The target is a hemerythrin-like domain-containing protein from Pseudonocardiaceae.

Target sequence: MTLGELAAVPTPDPGVRLSRERLWDEGTRPRAPHDPGGRGYTPRQQAAGRRLIEVHDLIRAELAQLRGLLADLESGVLGAAAARDRLHTLVLRRAGTPTGGYCQAFCRLVVLHHHREDTDVFPGLRRFDPRLGAVVDRLEAEHTALHGLVDRIDRVLVEQPLDPARLRAAVDLLTDALLSHLSYEEHELVEPLARLWG

Starting nanobody, numbered sequentially along the chain: EVQLVESGGGLVQTGGSLRLSCTASGSISRFLIMGWYRQVPGTQYELVAGIYEEGYTLYEDSVKGRFTISRDNAKNTLYLQMNSLKPEDTGMYYCAGLDESTMFLSWGQGTQVTVSS

Every structure and binding effect described here is predicted by computation rather than measured at the bench.

We begin with L32→I + Y52→N. The binder's L32, in CDR1, rests against target R108, L109 and L112, while its Y52, in CDR2, leans on target E62 and hydrogen-bonds to it. The pair is predicted to diminish binding. I32 only grazes target L112, N52 bonds to the backbone of target L90, and despite new CDR2 contacts, the binder's E54 and E100 lose their salt bridges to target R108. Those losses may explain the result, but we cannot single out either substitution.

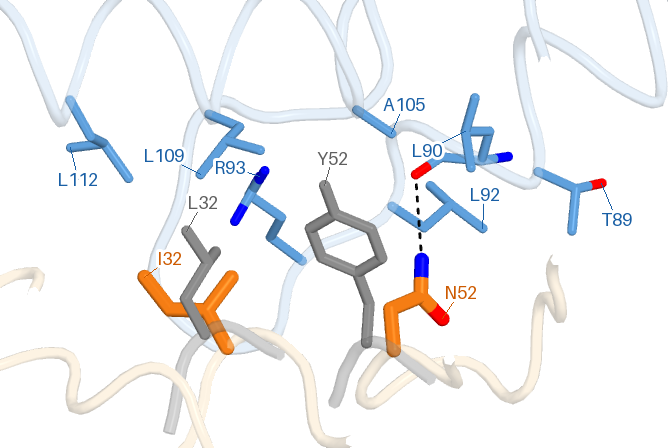
L32→I + Y52→N near target L90, A105, L109 and L112, with old side chains gray, new ones orange and target residues blue. In every panel, a dashed line is a polar contact in that particular model; the text follows the consensus of the predictions, so the two can differ.

Next comes R30→I + L32→D, both in CDR1. R30 has no lasting contact, whereas L32 meets target R108, L109 and L112. Binding is predicted to diminish sharply, and no reliable complex emerges. Placing a charge against the target's leucines is a plausible cost, though the substitutions are not tested apart.

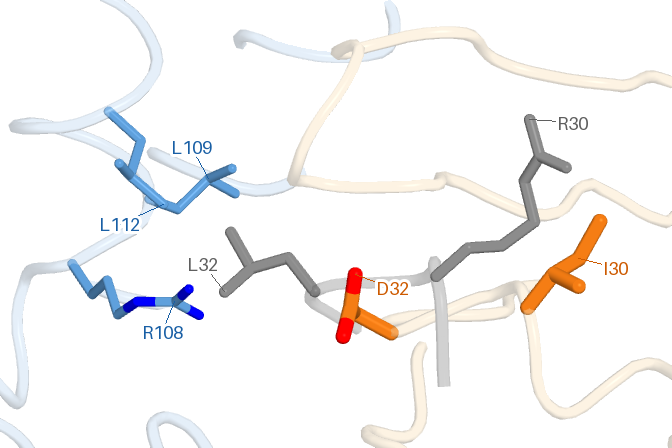
R30→I + L32→D near target R108, L109 and L112.

Now take E53→D + S101→R. In CDR2, E53 has no steady partner, and in CDR3, S101 just brushes target R116. This variant is predicted to boost binding and becomes the incumbent, our best design so far. D53 forms a salt bridge with target R108, while R101 still only brushes R116. The bridge is the likelier contributor, although both substitutions go forward.

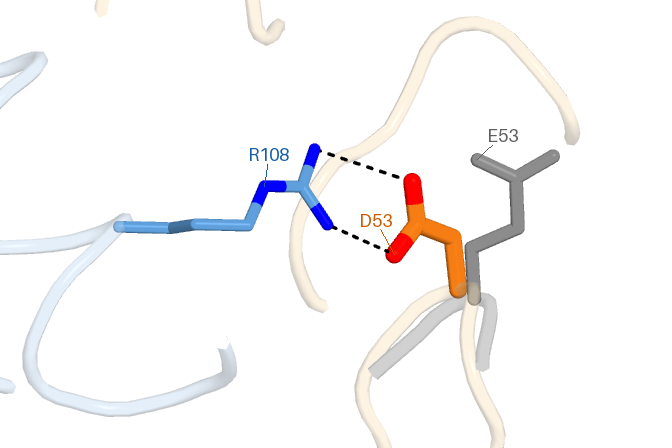
E53→D beside target R108.

L105→P alters a CDR3 leucine lying against target E54. It is predicted to diminish binding severely, leaving the nanobody without a dependable placement. Proline restricts the backbone and lacks an amide hydrogen, so it may distort the loop.

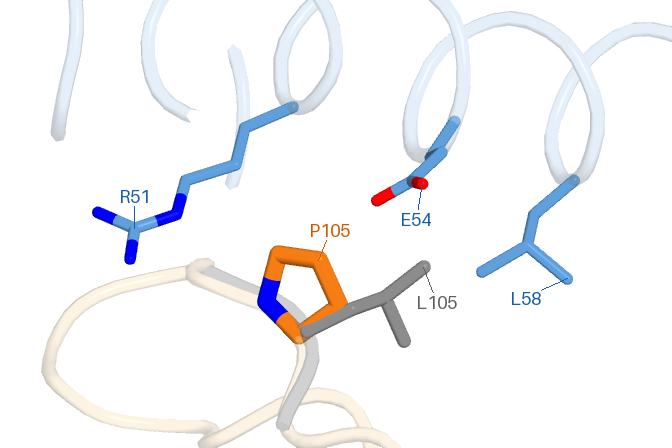
L105→P near target R51, E54 and L58.

With Y52→T, we replace a tyrosine that hydrogen-bonds to target E62 and, in the incumbent, also contacts target A105. Predicted binding diminishes steeply, with no convincing bound arrangement. Threonine keeps a hydroxyl, but probably cannot reach as far or fill the space of the ring.

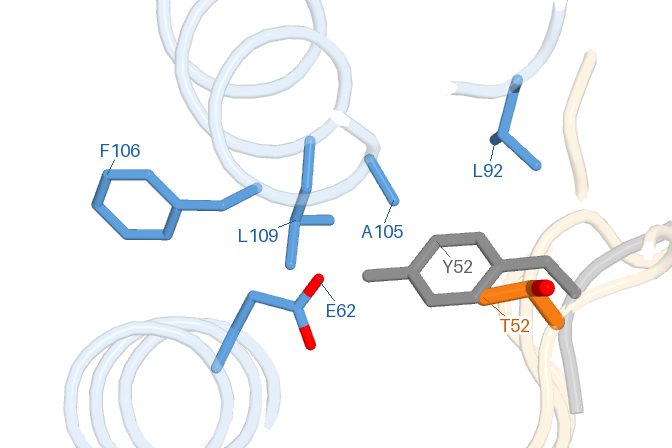
Y52→T near target E62, A105, F106 and L109.

Y52→M + M103→Y changes that same tyrosine along with a CDR3 methionine nestled against target L112, H113 and R116. Together they are predicted to diminish binding greatly, and the docking becomes uncertain. Methionine cannot supply tyrosine's hydrogen bond, and a rigid ring may crowd position 103; either could be responsible.

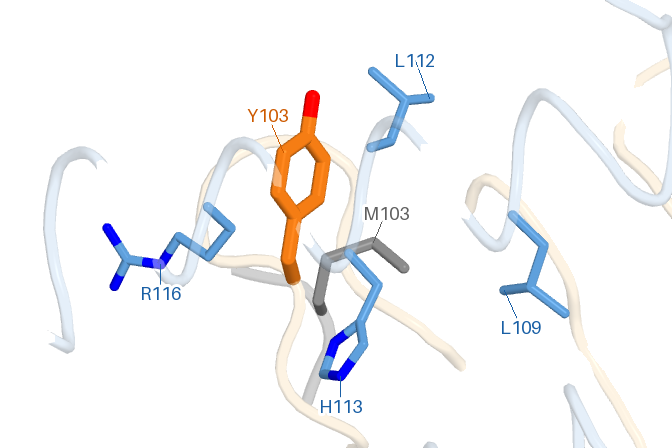
M103→Y near target L109, L112, H113 and R116.

Consider Y52→I + D53→W, replacing neighbors that engage target E62 and A105, and target R108, respectively. The prediction is much diminished binding, with no trustworthy complex. The hydroxyl and the negative charge disappear together, presumably leaving the target's charged side chains less well partnered.

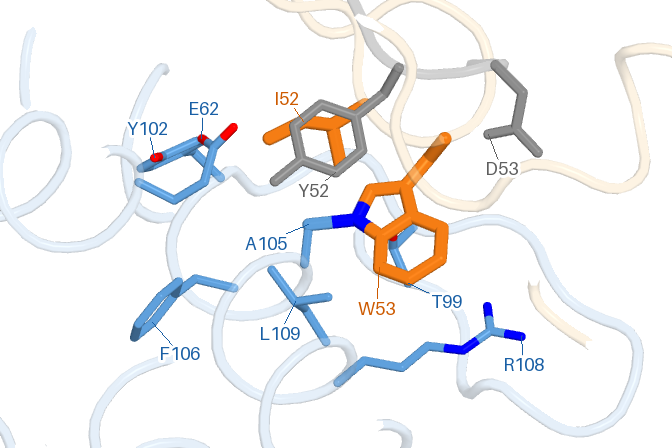
Y52→I + D53→W near target E62, A105, F106 and R108.

L32→Y + M103→L approaches target L112 from both sides: L32 also touches target R108 and L109, and M103 touches target H113 and R116. Binding is predicted to diminish drastically, and the nanobody finds no clear seat. Both replacements can make hydrophobic contacts, so shape may be the issue, at one position or both.

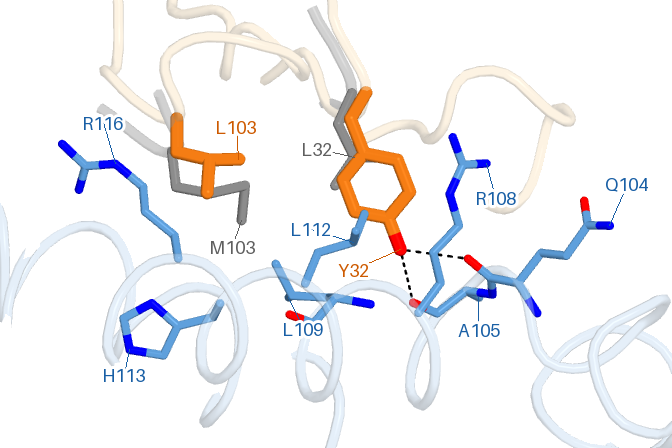
L32→Y + M103→L near target R108, L109, L112, H113 and R116.

We turn to E54→D + F104→H. The binder's E54, in CDR2, salt-bridges to target R108 and bonds to the backbone of target A105; its F104, in CDR3, lies against target R51, R116 and W197. This combination is predicted to diminish binding heavily. The nanobody shifts, D54 has no stable partner, H104 merely skims target R51, and binder L58 leaves target E62. A shorter acid or a smaller, more polar ring could each loosen the fit.

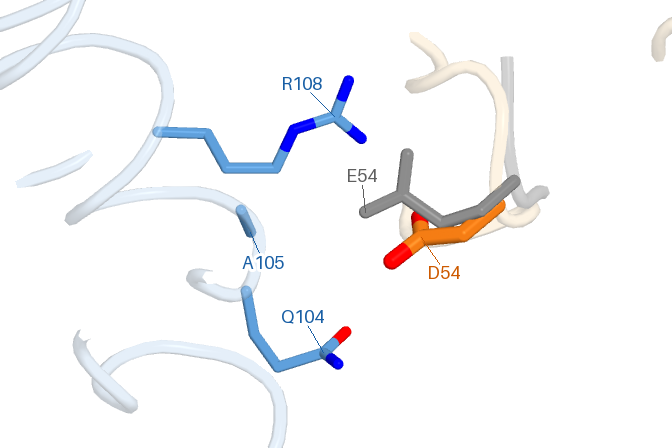
Binder E54→D near target Q104, A105 and R108.

L105→F revisits the leucine against target E54. It is predicted to boost binding, giving us a new incumbent. F105 spreads across target E54, V55 and L58, while binder I33 contacts target L58 and binder Y56 reaches target T89. The broad ring probably covers this helix's hydrophobic surface more fully.

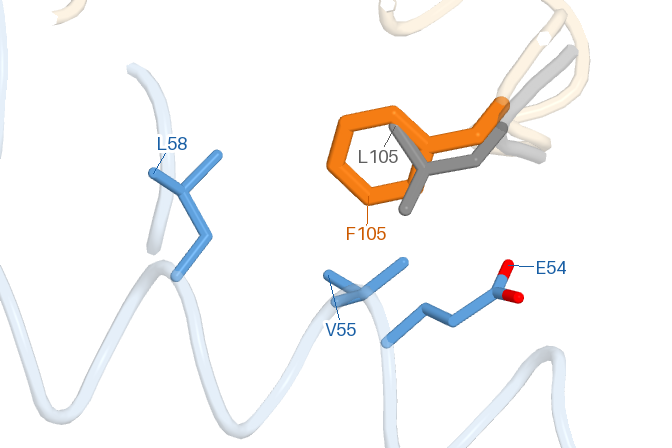
L105→F beside target E54, V55 and L58.

Y56→R replaces a CDR2 tyrosine that hydrogen-bonds to target Q65 and rests on target T89, L90 and A105. Predicted binding diminishes. R56 retains the A105 contact and gains a salt bridge to target E62, but that apparently does not repay the lost ring contacts and hydrogen bond.

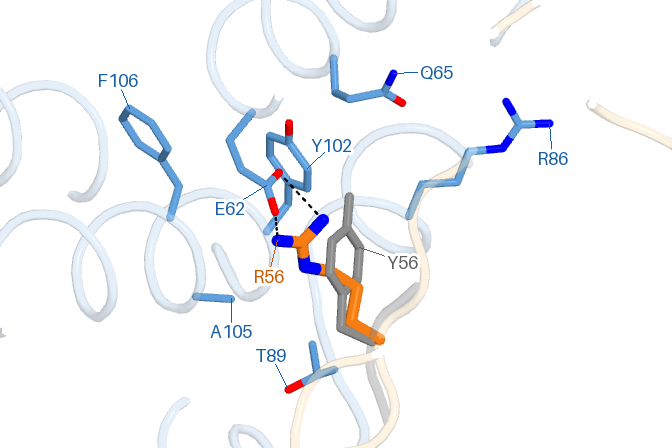
Y56→R near target E62, Q65, T89 and A105.

E100→D shortens a CDR3 acid that pairs with target R108 and lies along target L112. This is predicted to diminish binding. D100 keeps no regular contact and binder Y56 leaves target T89, although the backbone of binder R101 now bonds to target R116. The charge is unchanged, so reach seems to matter.

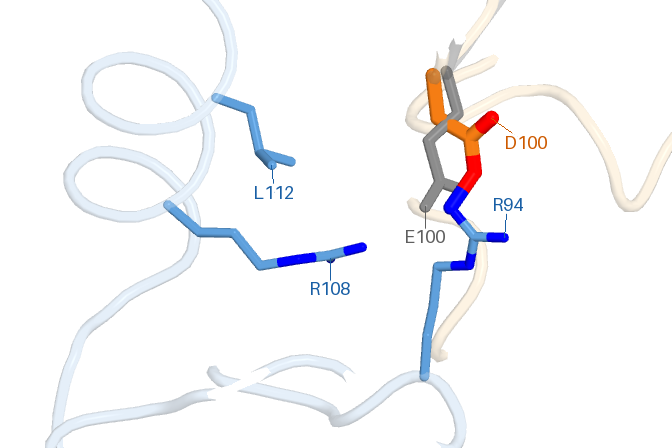
E100→D near target R108 and L112.

What about the binder's E54→M, replacing the glutamate that engages target R108 and the backbone of target A105? It is predicted to boost binding and joins the incumbent. M54 settles against target Q104, and binder Y52 now bonds to the A105 backbone. With binder D53 and E100 already attending to R108, nonpolar contact may be worth more here than another acid.

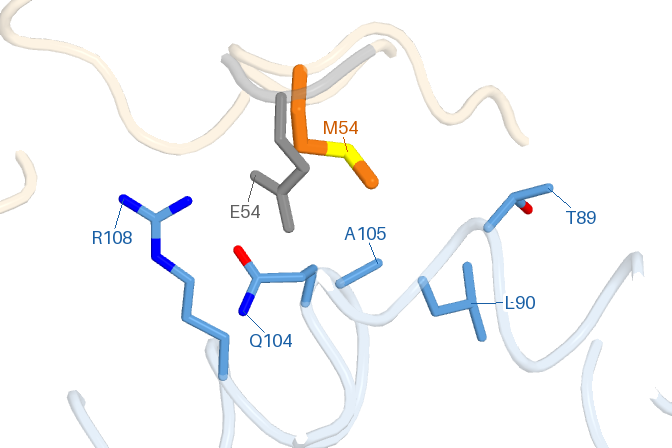
Binder E54→M near target Q104, A105 and R108.

Y56→S trims the tyrosine that bonds to target Q65 and contacts target L90 and A105. The modelled effect is diminished binding. S56 hardly reaches A105, binder Y52 loses its bond to that residue's backbone, and binder M54 leaves target Q104. The ring may help position its CDR2 neighbors.

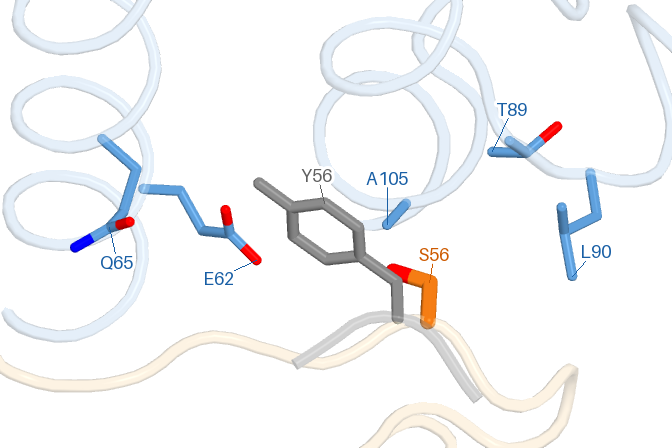
Y56→S near target Q65, L90 and A105.

Y52→L replaces the tyrosine now hydrogen-bonded to both target E62 and the backbone of target A105. Binding is predicted to diminish dramatically, with no credible docking. As with threonine, one substitution suffices, suggesting that this site needs the ring and its hydroxyl together.

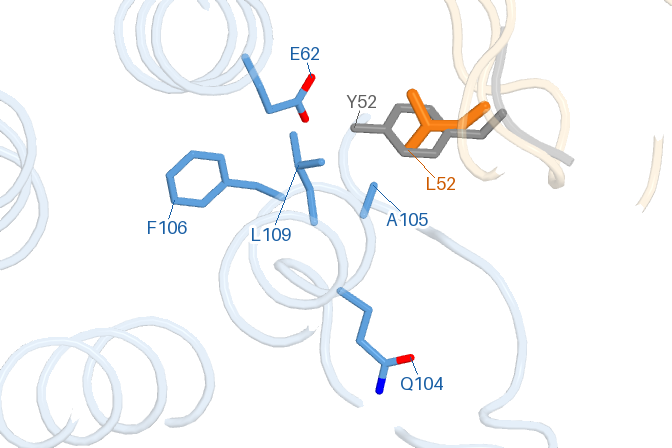
Y52→L near target E62, A105, F106 and L109.

Y56→E + F104→L exchanges the aromatic residues facing target Q65, L90 and A105, and target R51 and W197, respectively. The variant is predicted to diminish binding. E56 touches target T89 and A105, L104 keeps only target R51, and binder L58 gains target A61. Meanwhile, the Y52 backbone bond to target A105 and the M54 contact with target Q104 vanish, as does the bond from the binder's framework W107 to target E54. Losing either ring could contribute.

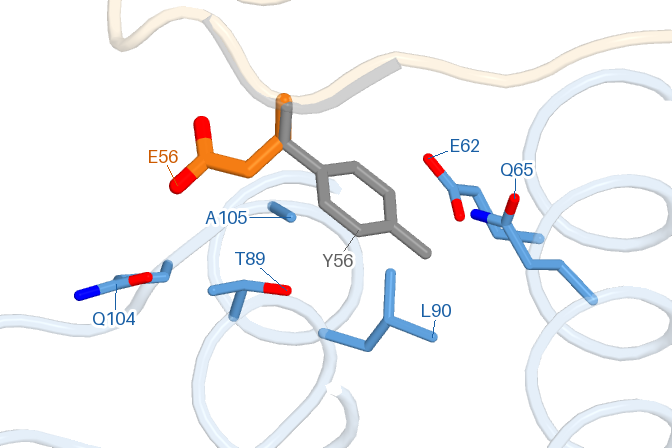
Y56→E near target Q65, T89, L90 and A105.

D53→E restores the original glutamate in place of the aspartate paired with target R108. We see diminished binding in the prediction. E53 finds no lasting partner, and binder Y52 loses its bond to the backbone of target A105. This isolates position 53 and suggests that the shorter acid places its charge better.

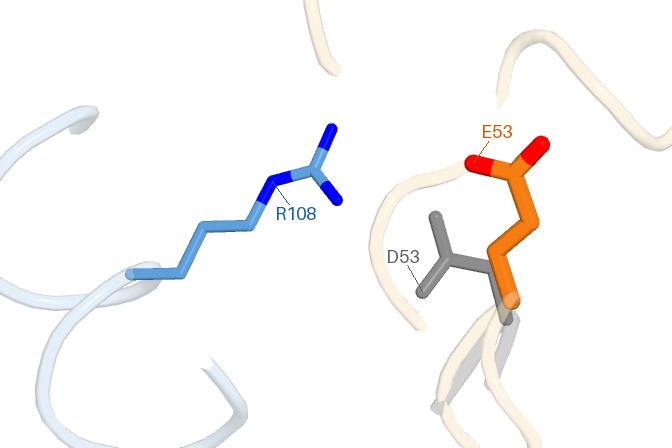
D53→E beside target R108.

L98→S changes a CDR3 leucine that only lightly touches target V55, L58 and L109. It is predicted to diminish binding profoundly, and the bound position becomes unreliable. Such light contacts do not explain so large an effect; the leucine may support the loop's shape.

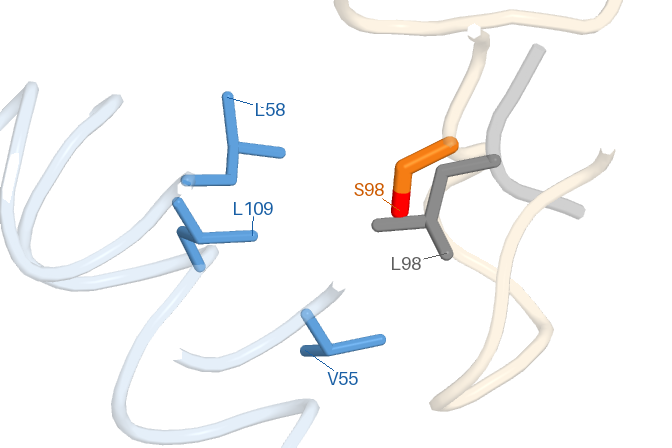
L98→S near target V55, L58 and L109.

The best design overall is therefore the incumbent carrying E53→D + E54→M + S101→R + L105→F. It is predicted to boost binding greatly over the start, with a confidently modelled interface.

Final nanobody: EVQLVESGGGLVQTGGSLRLSCTASGSISRFLIMGWYRQVPGTQYELVAGIYDMGYTLYEDSVKGRFTISRDNAKNTLYLQMNSLKPEDTGMYYCAGLDERTMFFSWGQGTQVTVSS

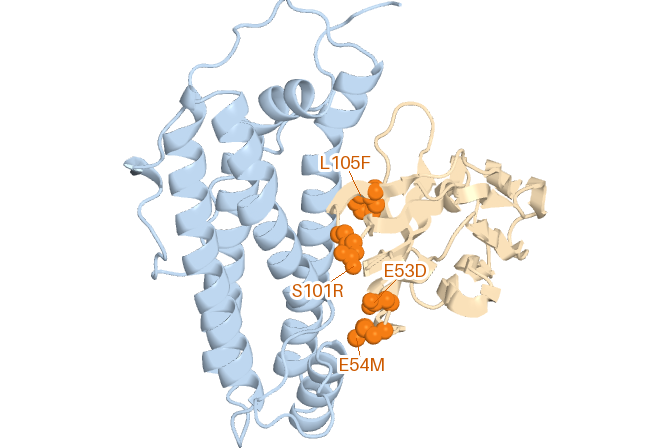
The final complex, with the target pale blue, the binder pale orange and side chains that differ from the start as orange spheres.

So what does this target want? The predictions favor tyrosines at binder positions 52 and 56, combining ring contacts with hydrogen bonds around target E62, Q65 and A105. They favor acids of matched length for target R108, aspartate at binder position 53 and glutamate at 100, with methionine at 54 against target Q104. Along the helix bearing target E54, V55 and L58, they favor phenylalanine at binder position 105 and leucine at 98, with the binder's I33 and W107 also making contact. The binder's L32, M103 and F104 cover the surfaces around target L109, L112 and W197 and seem worth keeping, though they are only ever changed in pairs. The predictions argue against replacing either tyrosine, swapping aspartate and glutamate as if they were equivalent, or giving the binder proline at 105 or serine at 98.